Side-chain preferences of a minibinder against a GreA/GreB family elongation factor

The surface covered by the binder, on a GreA/GreB family elongation factor from Hyphomicrobiales, combined strands bearing aromatic and charged side chains with neighbouring helices and loops. The binder was an 81-residue helical miniprotein. All structures and binding effects described here were computed and would need confirmation by experiment.

Target sequence: MTNLHDQPSIVISSNDYDQLERLAVTRLRSNPSTARVLADELDRATILPREDMARKVVTMHSELTFRDDTTDQTRRMTLVYPGEQDIALGRISVLTPVGAALIGLSEGQSIGWRTPTGERRRLTVLKVHSQPRRRRRIQR

Starting binder sequence: SDAEIVAREDARLRDQAQRLLTEIYREMQRAYREGRMTASEVVREFRSRFDTIMIQKTPSYAGAVDAVGRRYLRRLEALEQ

This is the structural model for those sequences.
């Protein structure tokens, strides 16, 4: 469940938008609360071609650091599709309350969100890291 | 079906989360018994790692994981008494 009173503008690449829309529609019956939240966010999103996306925007497969403004904890996580989720590695599905809150935010933006147990919290995106599609070249 | 896929995914993720909580709990107990962490330190660290696991859940299975984590947390909090 998202914060109905504080809806920041979000930016989604056209490639991500197509996949996210299909996901939201497919999951409306099996995971309706989070799928509806994601669908509502997609309806409000600014959609840009991939080449126009700023590097500081949270996209699918972004690794990011965010702060939970309620608990003051920072966390480094990777935003993924549901089949790719892994709790030990911090790979969070976009079809979770926190994942839906993060998609499309820019560094410095904050949003209200609810935890899976219903607690209201806020988070702030601190850093969007490069997604390691290939390893950085090393001397060896 | 989608419902069967979601149920299987939920079961896998619930089981992974519960195993992680047990591993973390055992790590905290060991650190306390070996004198590497105080009672307050293990409670704070467990609470932080427990919360990190919980925020990654969907509502559909979060309650079961929450119950396991709270049980471990109460045991560690007892060390502070």
């Amino acid at each position: 469940m998202t914060n109905l009173h504080d809806q920041p503008s979000i930016v989604i690449s056209s490639n991500d938008y197509d996949q996210l829309e299909r996901l939201a529609v497919t999951r409306l019956r099996s995971n309706p609360s989070t799928a509806r939240v994601l669908a509502d966010e997609l309806d409000r999103a600014t959609i840009l071609p991939r080449e126009d996306m700023a590097r500081k925007v949270v996209t699918m497969h972004s690794e990011l650091t965010f702060r939970d403004d309620t608990t003051d904890q920072t966390r480094r996580m990777t935003l993924v599709y549901p089949g790719e989720q892994d709790i030990a590695l911090g790979r969070i599905s976009v079809l979770t309350p926190v994942g839906a809150a993060l998609i499309g935010l820019s560094e410095g933006q904050s949003i209200g969100w609810r935890t899976p147990t219903g607690e209201r919290r806020r988070l702030t995106v601190l850093k969007v890291h490069s997604q390691p599609r290939r390893r950085r070249r090393i001397q060896r | 079906s989608d419902a069967e896929i979601v149920a299987r995914e939920d079961a896998r993720l619930r089981d992974q989360a519960q195993r992680l909580l047990t591993e973390i709990y055992r790590e905290m107990q060991r650190a306390y018994r070996e004198g590497r962490m105080t009672a307050s330190e293990v409670v704070r660290e467990f609470r932080s790692r427990f919360d990190t696991i919980m925020i990654q859940k969907t509502p559909s299975y979060a309650g079961a994981v929450d119950a396991v984590g709270r049980r471990y947390l109460r045991r560690l909090e007892a060390l502070e008494q």

In the starting model, binder helix 1 ran from target Arg27 to Ile87 and Ala88, helix 2 crossed the strands, and the following loop lay against target Pro97 and Pro116. Each round mutated the parent sequence, meaning the best binder so far, and was judged against it.

Round 1 made Q56L in helix 2. The glutamine had packed against target Met77, Ile87 and Ile92, hydrogen bonding to the Ile87 backbone and, through its own backbone, to Gln85. Predicted affinity was far lower than the parent's. The variant could not be placed reliably, perhaps because leucine lacks the amide needed to pair with a backbone.

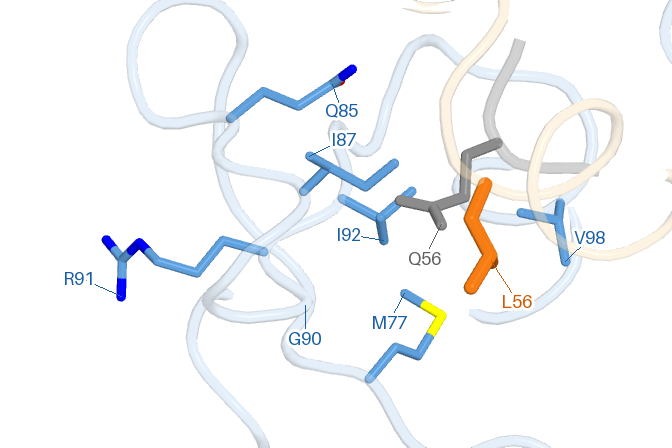
Q56L near target Met77, Ile87 and Ile92, with the old side chain gray, the new one orange and target residues blue. Only one of the repeated predictions is pictured each time, with dashes for its possible hydrogen bonds; the discussion ignores those that don't recur across predictions.

Round 2 combined A3P, at an alanine grazing target Ser30, with I55M, at an isoleucine resting on target Phe66, Arg75, Met77 and Trp113. The pair sharply lowered modelled affinity, and no dependable complex emerged. Proline may have disturbed helix 1, or flexible methionine may have fitted the aromatic patch poorly.

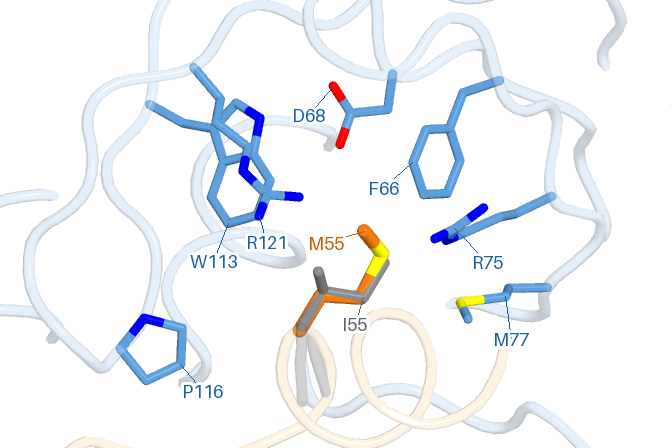
I55M beside target Phe66, Met77 and Trp113.

Round 3 introduced T52E in helix 2, where threonine had packed against and hydrogen bonded to target Arg75. The predicted effect on binding was negative. Glutamate formed a salt bridge with Arg75, but binder Ile55 lost contact with target Phe66, suggesting that the charge pair came at the expense of nonpolar packing.

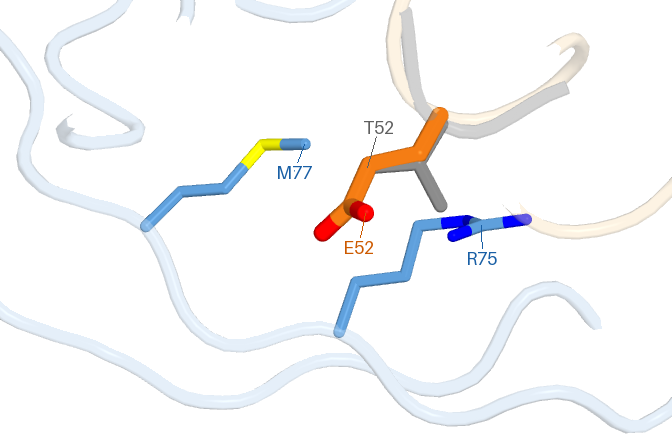
T52E beside target Arg75 and Met77.

Round 4 tested Q16E in helix 1. The glutamine had lain against target Ile87, hydrogen bonding to its backbone and to Asp86. The variant was predicted to be on par with the parent and was not retained. Glutamate kept the Ile87 contacts, which may have made its like charge near Asp86 tolerable.

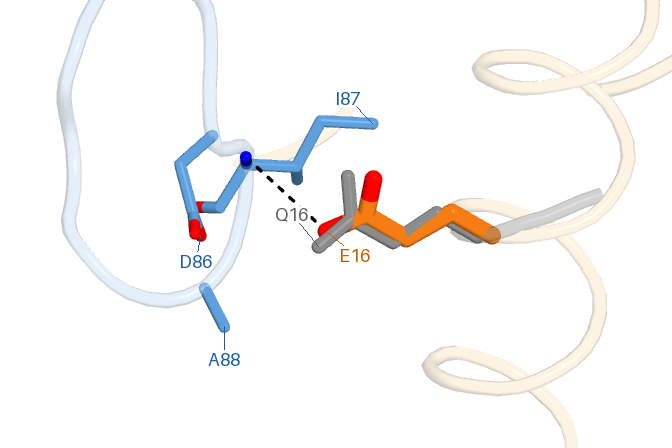
Q16E beside target Asp86, Ile87 and Ala88.

Round 5 paired A3V, at the fringe of target Ser30, with Q56I, at the glutamine bonded to the target Ile87 backbone. Computed affinity was lower. Valine remained peripheral, while isoleucine lost that bond and the contact with target Met77. Binder Leu20 and Ile53 also disengaged from Ile87, hinting at a wider loosening.

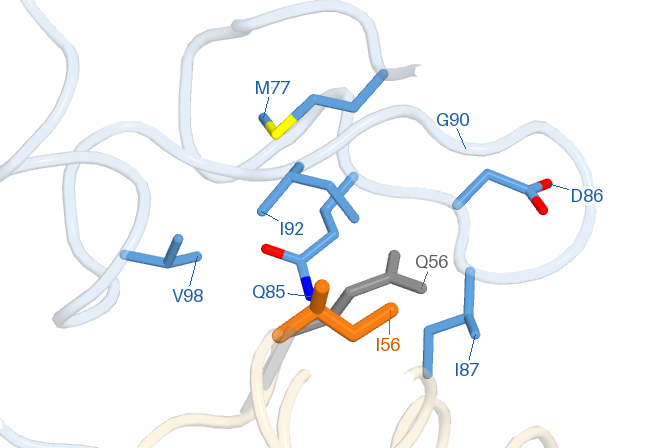
Q56I among target Met77, Ile87 and Ile92.

Round 6 made D15E in helix 1 and A64L in helix 3, neither position having steady contact with the target. Together they reduced predicted affinity. The new residues also stayed clear of the interface, so contacts did not explain the decline.

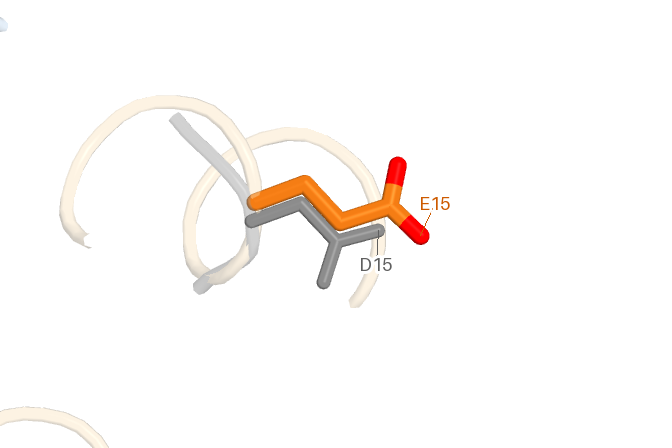
D15E, with no target residue near enough to draw.

Round 7 introduced A17G in helix 1, where alanine had only brushed target Ile87. The modelled effect on binding was positive, and the mutation entered the parent sequence. Glycine made equally marginal contact. Removing the methyl group might have eased neighbouring packing, but the contacts revealed no cause.

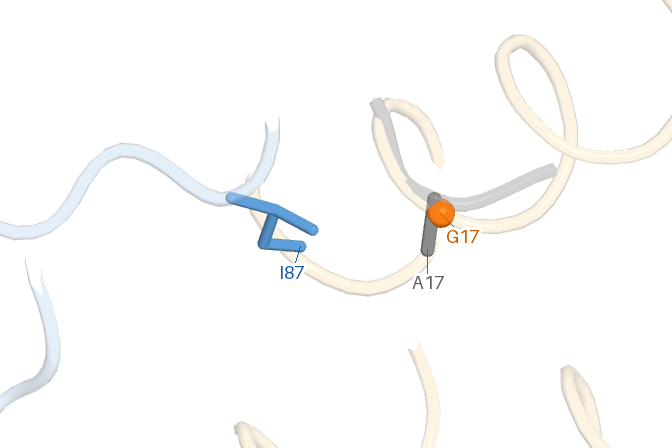
A17G near target Ile87.

Round 8 combined L13I, at a helix 1 leucine lying on target Gln85 and Ile87, with D66N, at a helix 3 aspartate touching target Thr117. The result was predicted to be a poorer binder. Both replacements kept those partners, but binder Ile53 lost Ile87 and binder Asp2 lost its bonds to target Arg27 and Ser30. Altered branching or lost charge could have been responsible.

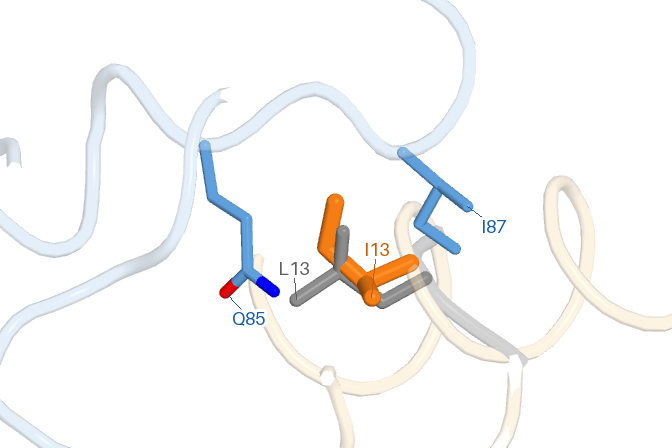
L13I against target Gln85 and Ile87.

Round 9 made R12Q and Q56M, at residues that had hydrogen bonded to the target backbone at Gln85 and Ile87, respectively. Expected affinity was far lower. Both bonds disappeared, as did packing of binder Leu20 on target Ala88 and binder Ile53 on target Ile87. A new contact between binder Thr58 and target Thr34 apparently could not compensate.

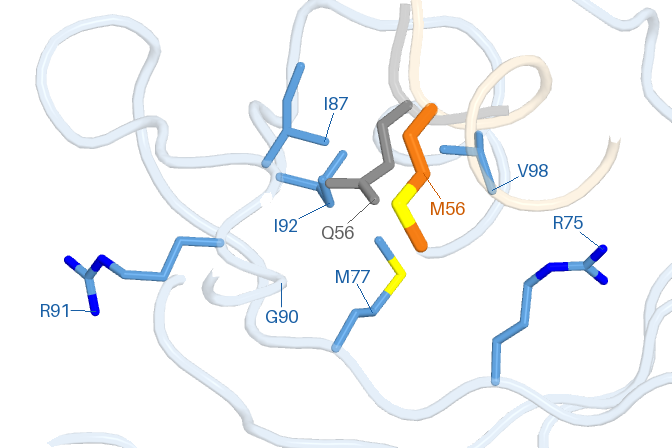
Q56M among target Met77, Ile87 and Ile92.

Round 10 tested D51Y in helix 2, where aspartate had formed salt bridges with target Arg75 and Arg121 despite lying near target Asp68. The mutation greatly lowered computed affinity and left the binding mode uncertain. Attraction to the arginines probably mattered more than repulsion from Asp68, and tyrosine's bulk may have added strain.

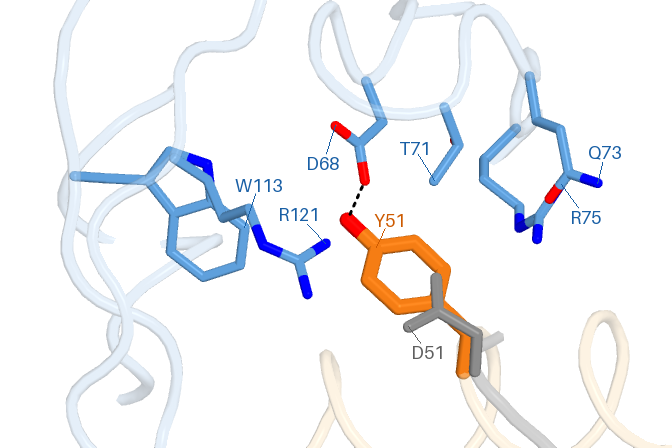
D51Y near target Asp68, Arg75 and Arg121.

Round 11 introduced R8E at a helix 1 position without a stable target partner. Its predicted effect on binding was negative. Glutamate found no partner either, so any cause was presumably indirect, such as repulsion within an already acidic stretch of helix.

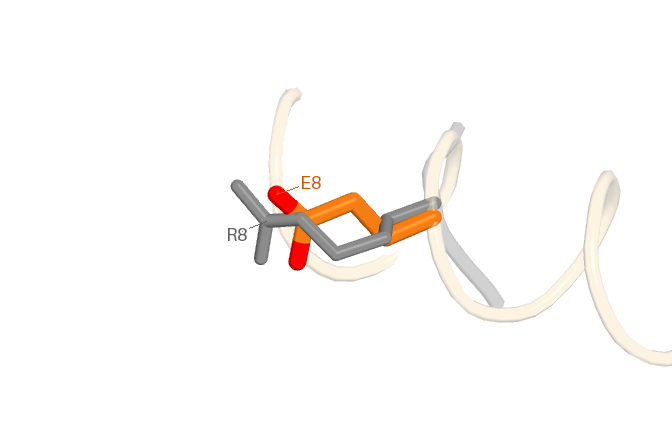
R8E, with no target residue within drawing range.

Round 12 made P59W in the binder loop, where proline had nestled against target Pro97 and Pro116. The variant was modelled as a much poorer binder. Tryptophan retained only Pro116, suggesting that the compact, rigid proline better matched this surface or better shaped the loop.

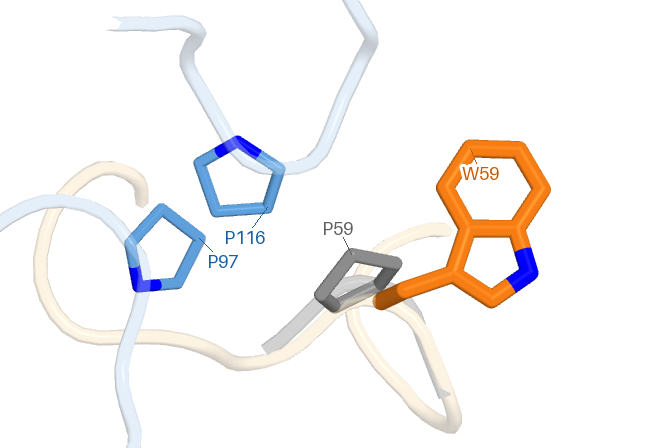
P59W beside target Pro97 and Pro116.

Round 13 tested I53Q in helix 2, replacing an isoleucine packed against target Ile87. Predicted affinity fell far below the parent's, and no reliable arrangement was found. A polar amide was probably a poor substitute for hydrocarbon against this nonpolar side chain.

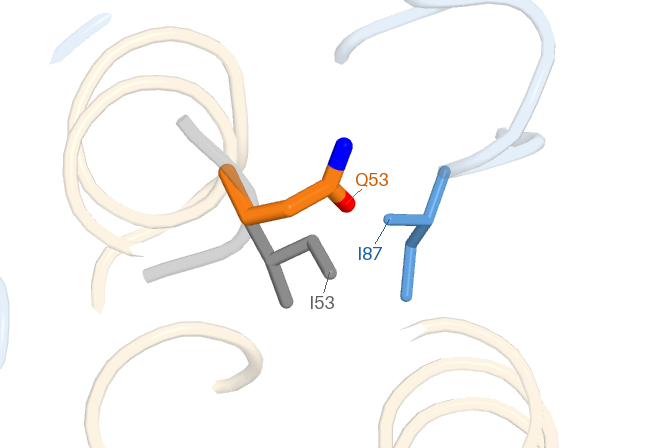
I53Q near target Ile87, with the variant overlaid on the earlier design's pose.

Round 14 combined R12T and L13N, where arginine had bonded to the target Gln85 backbone and leucine had covered target Gln85 and Ile87. The mutations lowered expected affinity. Threonine made no lasting contact, asparagine scarcely reached the leucine's former partners, and binder Asp2 lost its polar contacts. Both side chains may have offered too little reach or nonpolar surface.

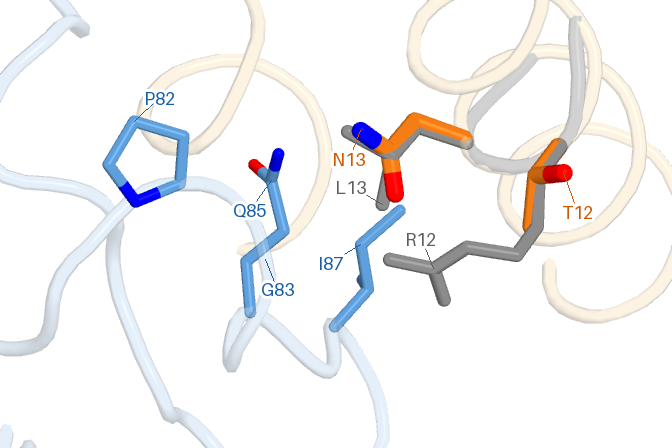
R12T and L13N near target Gln85 and Ile87.

Round 15 made D2G and E9D in helix 1. Both original residues had formed salt bridges with target Arg27, and the aspartate had also met target Thr26 and Ser30. The computed effect on binding was strongly negative. Glycine lost contact and the shorter Asp9 merely skimmed target Gly83, so leaving Arg27 without either acid was a plausible cause.

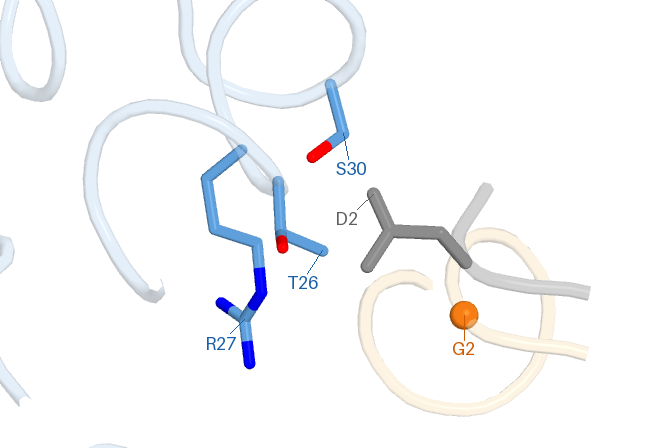
D2G near target Thr26, Arg27 and Ser30.

Round 16 introduced V6F, at a helix 1 valine seated against target Arg27 and Ser30. The variant was expected to be a far poorer binder. Phenylalanine touched the same residues, but binder Asp2 lost its bonds to them, consistent with the large ring crowding this end of the interface.

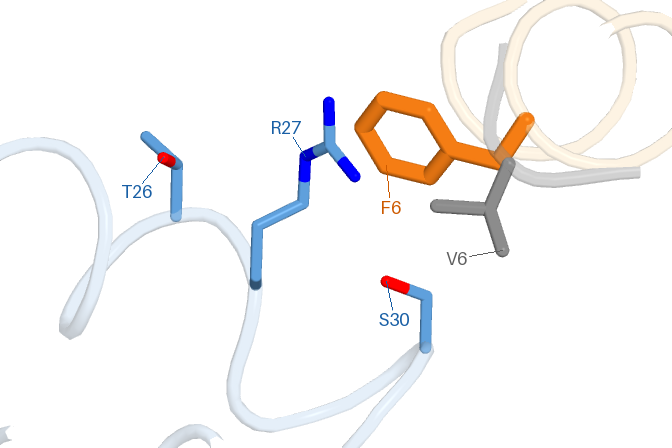
V6F beside target Thr26, Arg27 and Ser30.

Round 17 tested D66L, at the aspartate adjoining target Thr117. Modelled affinity was lower than the parent's. Leucine hardly reached Thr117, binder Asp2 lost its polar contacts, and binder Gln56 lost its bond to the target Ile87 backbone. Since the D66N variant had also declined, the negative charge may have helped indirectly.

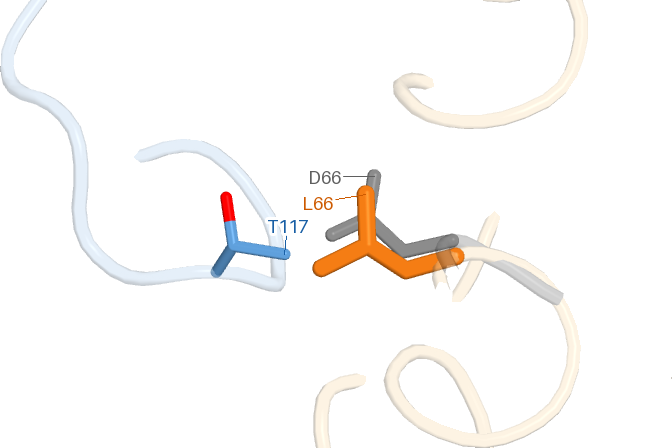
D66L near target Thr117.

Round 18 paired Q56P, at the glutamine engaging target Met77 and Ile87, with P59K, at the proline against target Pro97 and Pro116. Together they steeply lowered predicted affinity, and the complex could not be modelled with confidence. Proline probably distorted the end of helix 2 while removing the amide, and lysine may have loosened the loop.

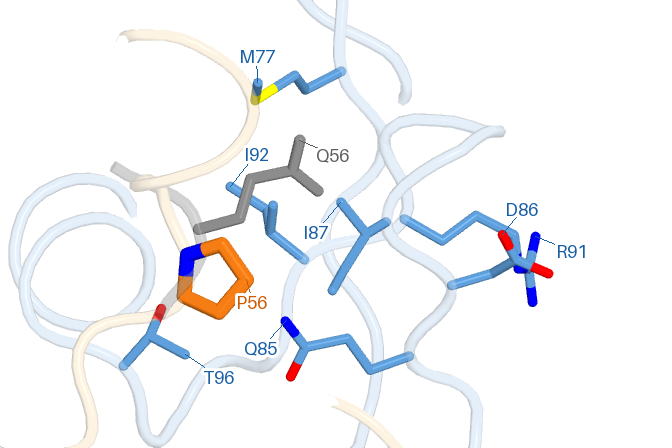
Q56P near target Met77, Ile87 and Ile92, with the variant overlaid on the earlier design's pose.

Round 19 combined L13M, at the leucine on target Gln85 and Ile87, with K57L, at a loop lysine lying against target Ile87 and Pro116. The predicted effect on binding was strongly positive, and both mutations were retained. The new residues kept the same partners, although binder Asp2 lost its polar contacts and binder Gln56 lost target Ile92. Leucine plausibly suited its nonpolar neighbours better than charged lysine, and unbranched methionine may have settled more closely, but neither was tested alone.

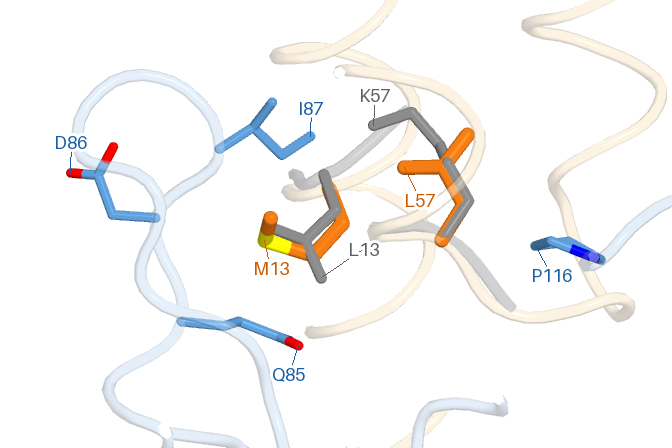
L13M and K57L near target Gln85, Ile87 and Pro116.

The best design overall thus carried L13M, A17G and K57L. It had a confidently modelled interface and was predicted to bind far better than the starting design.

Final binder sequence: SDAEIVAREDARMRDQGQRLLTEIYREMQRAYREGRMTASEVVREFRSRFDTIMIQLTPSYAGAVDAVGRRYLRRLEALEQ

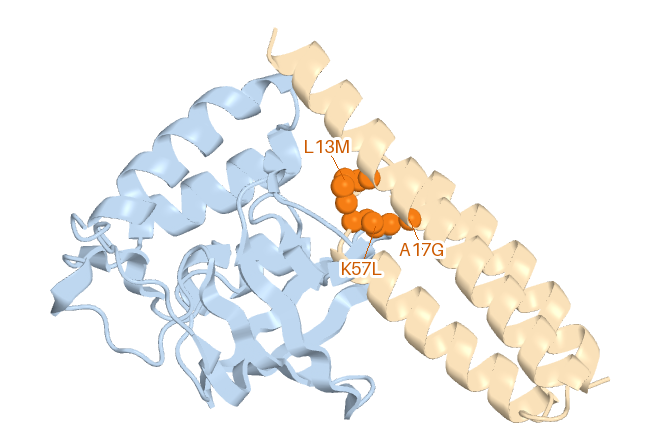
The whole final complex, with the target pale blue, the binder pale orange and side chains differing from the start as orange spheres.

Taken together, the predictions favored surrounding target Ile87 with nonpolar binder side chains, namely Met13, Leu20, Ile53 and Leu57, with glycine at position 17. They also favored keeping the hydrogen bonds from binder Arg12, Gln16 and Gln56 to the target backbone, since every variant lacking Arg12 or Gln56 declined. Over the strands, the preferred binder placed Asp51 by the target arginines, Thr52 beside it and Ile55 on the aromatic patch. At the edges it kept compact Val6 and Pro59, and an acid, Glu9, within reach of target Arg27, whereas the polar contacts of binder Asp2 appeared dispensable.

The predictions disfavored aromatic rings at binder positions 6, 51 and 59, a polar residue at 53, and nonpolar replacements at 56. They also argued against adding a salt bridge at the cost of nearby packing, and against assuming that residues outside the interface could be changed freely.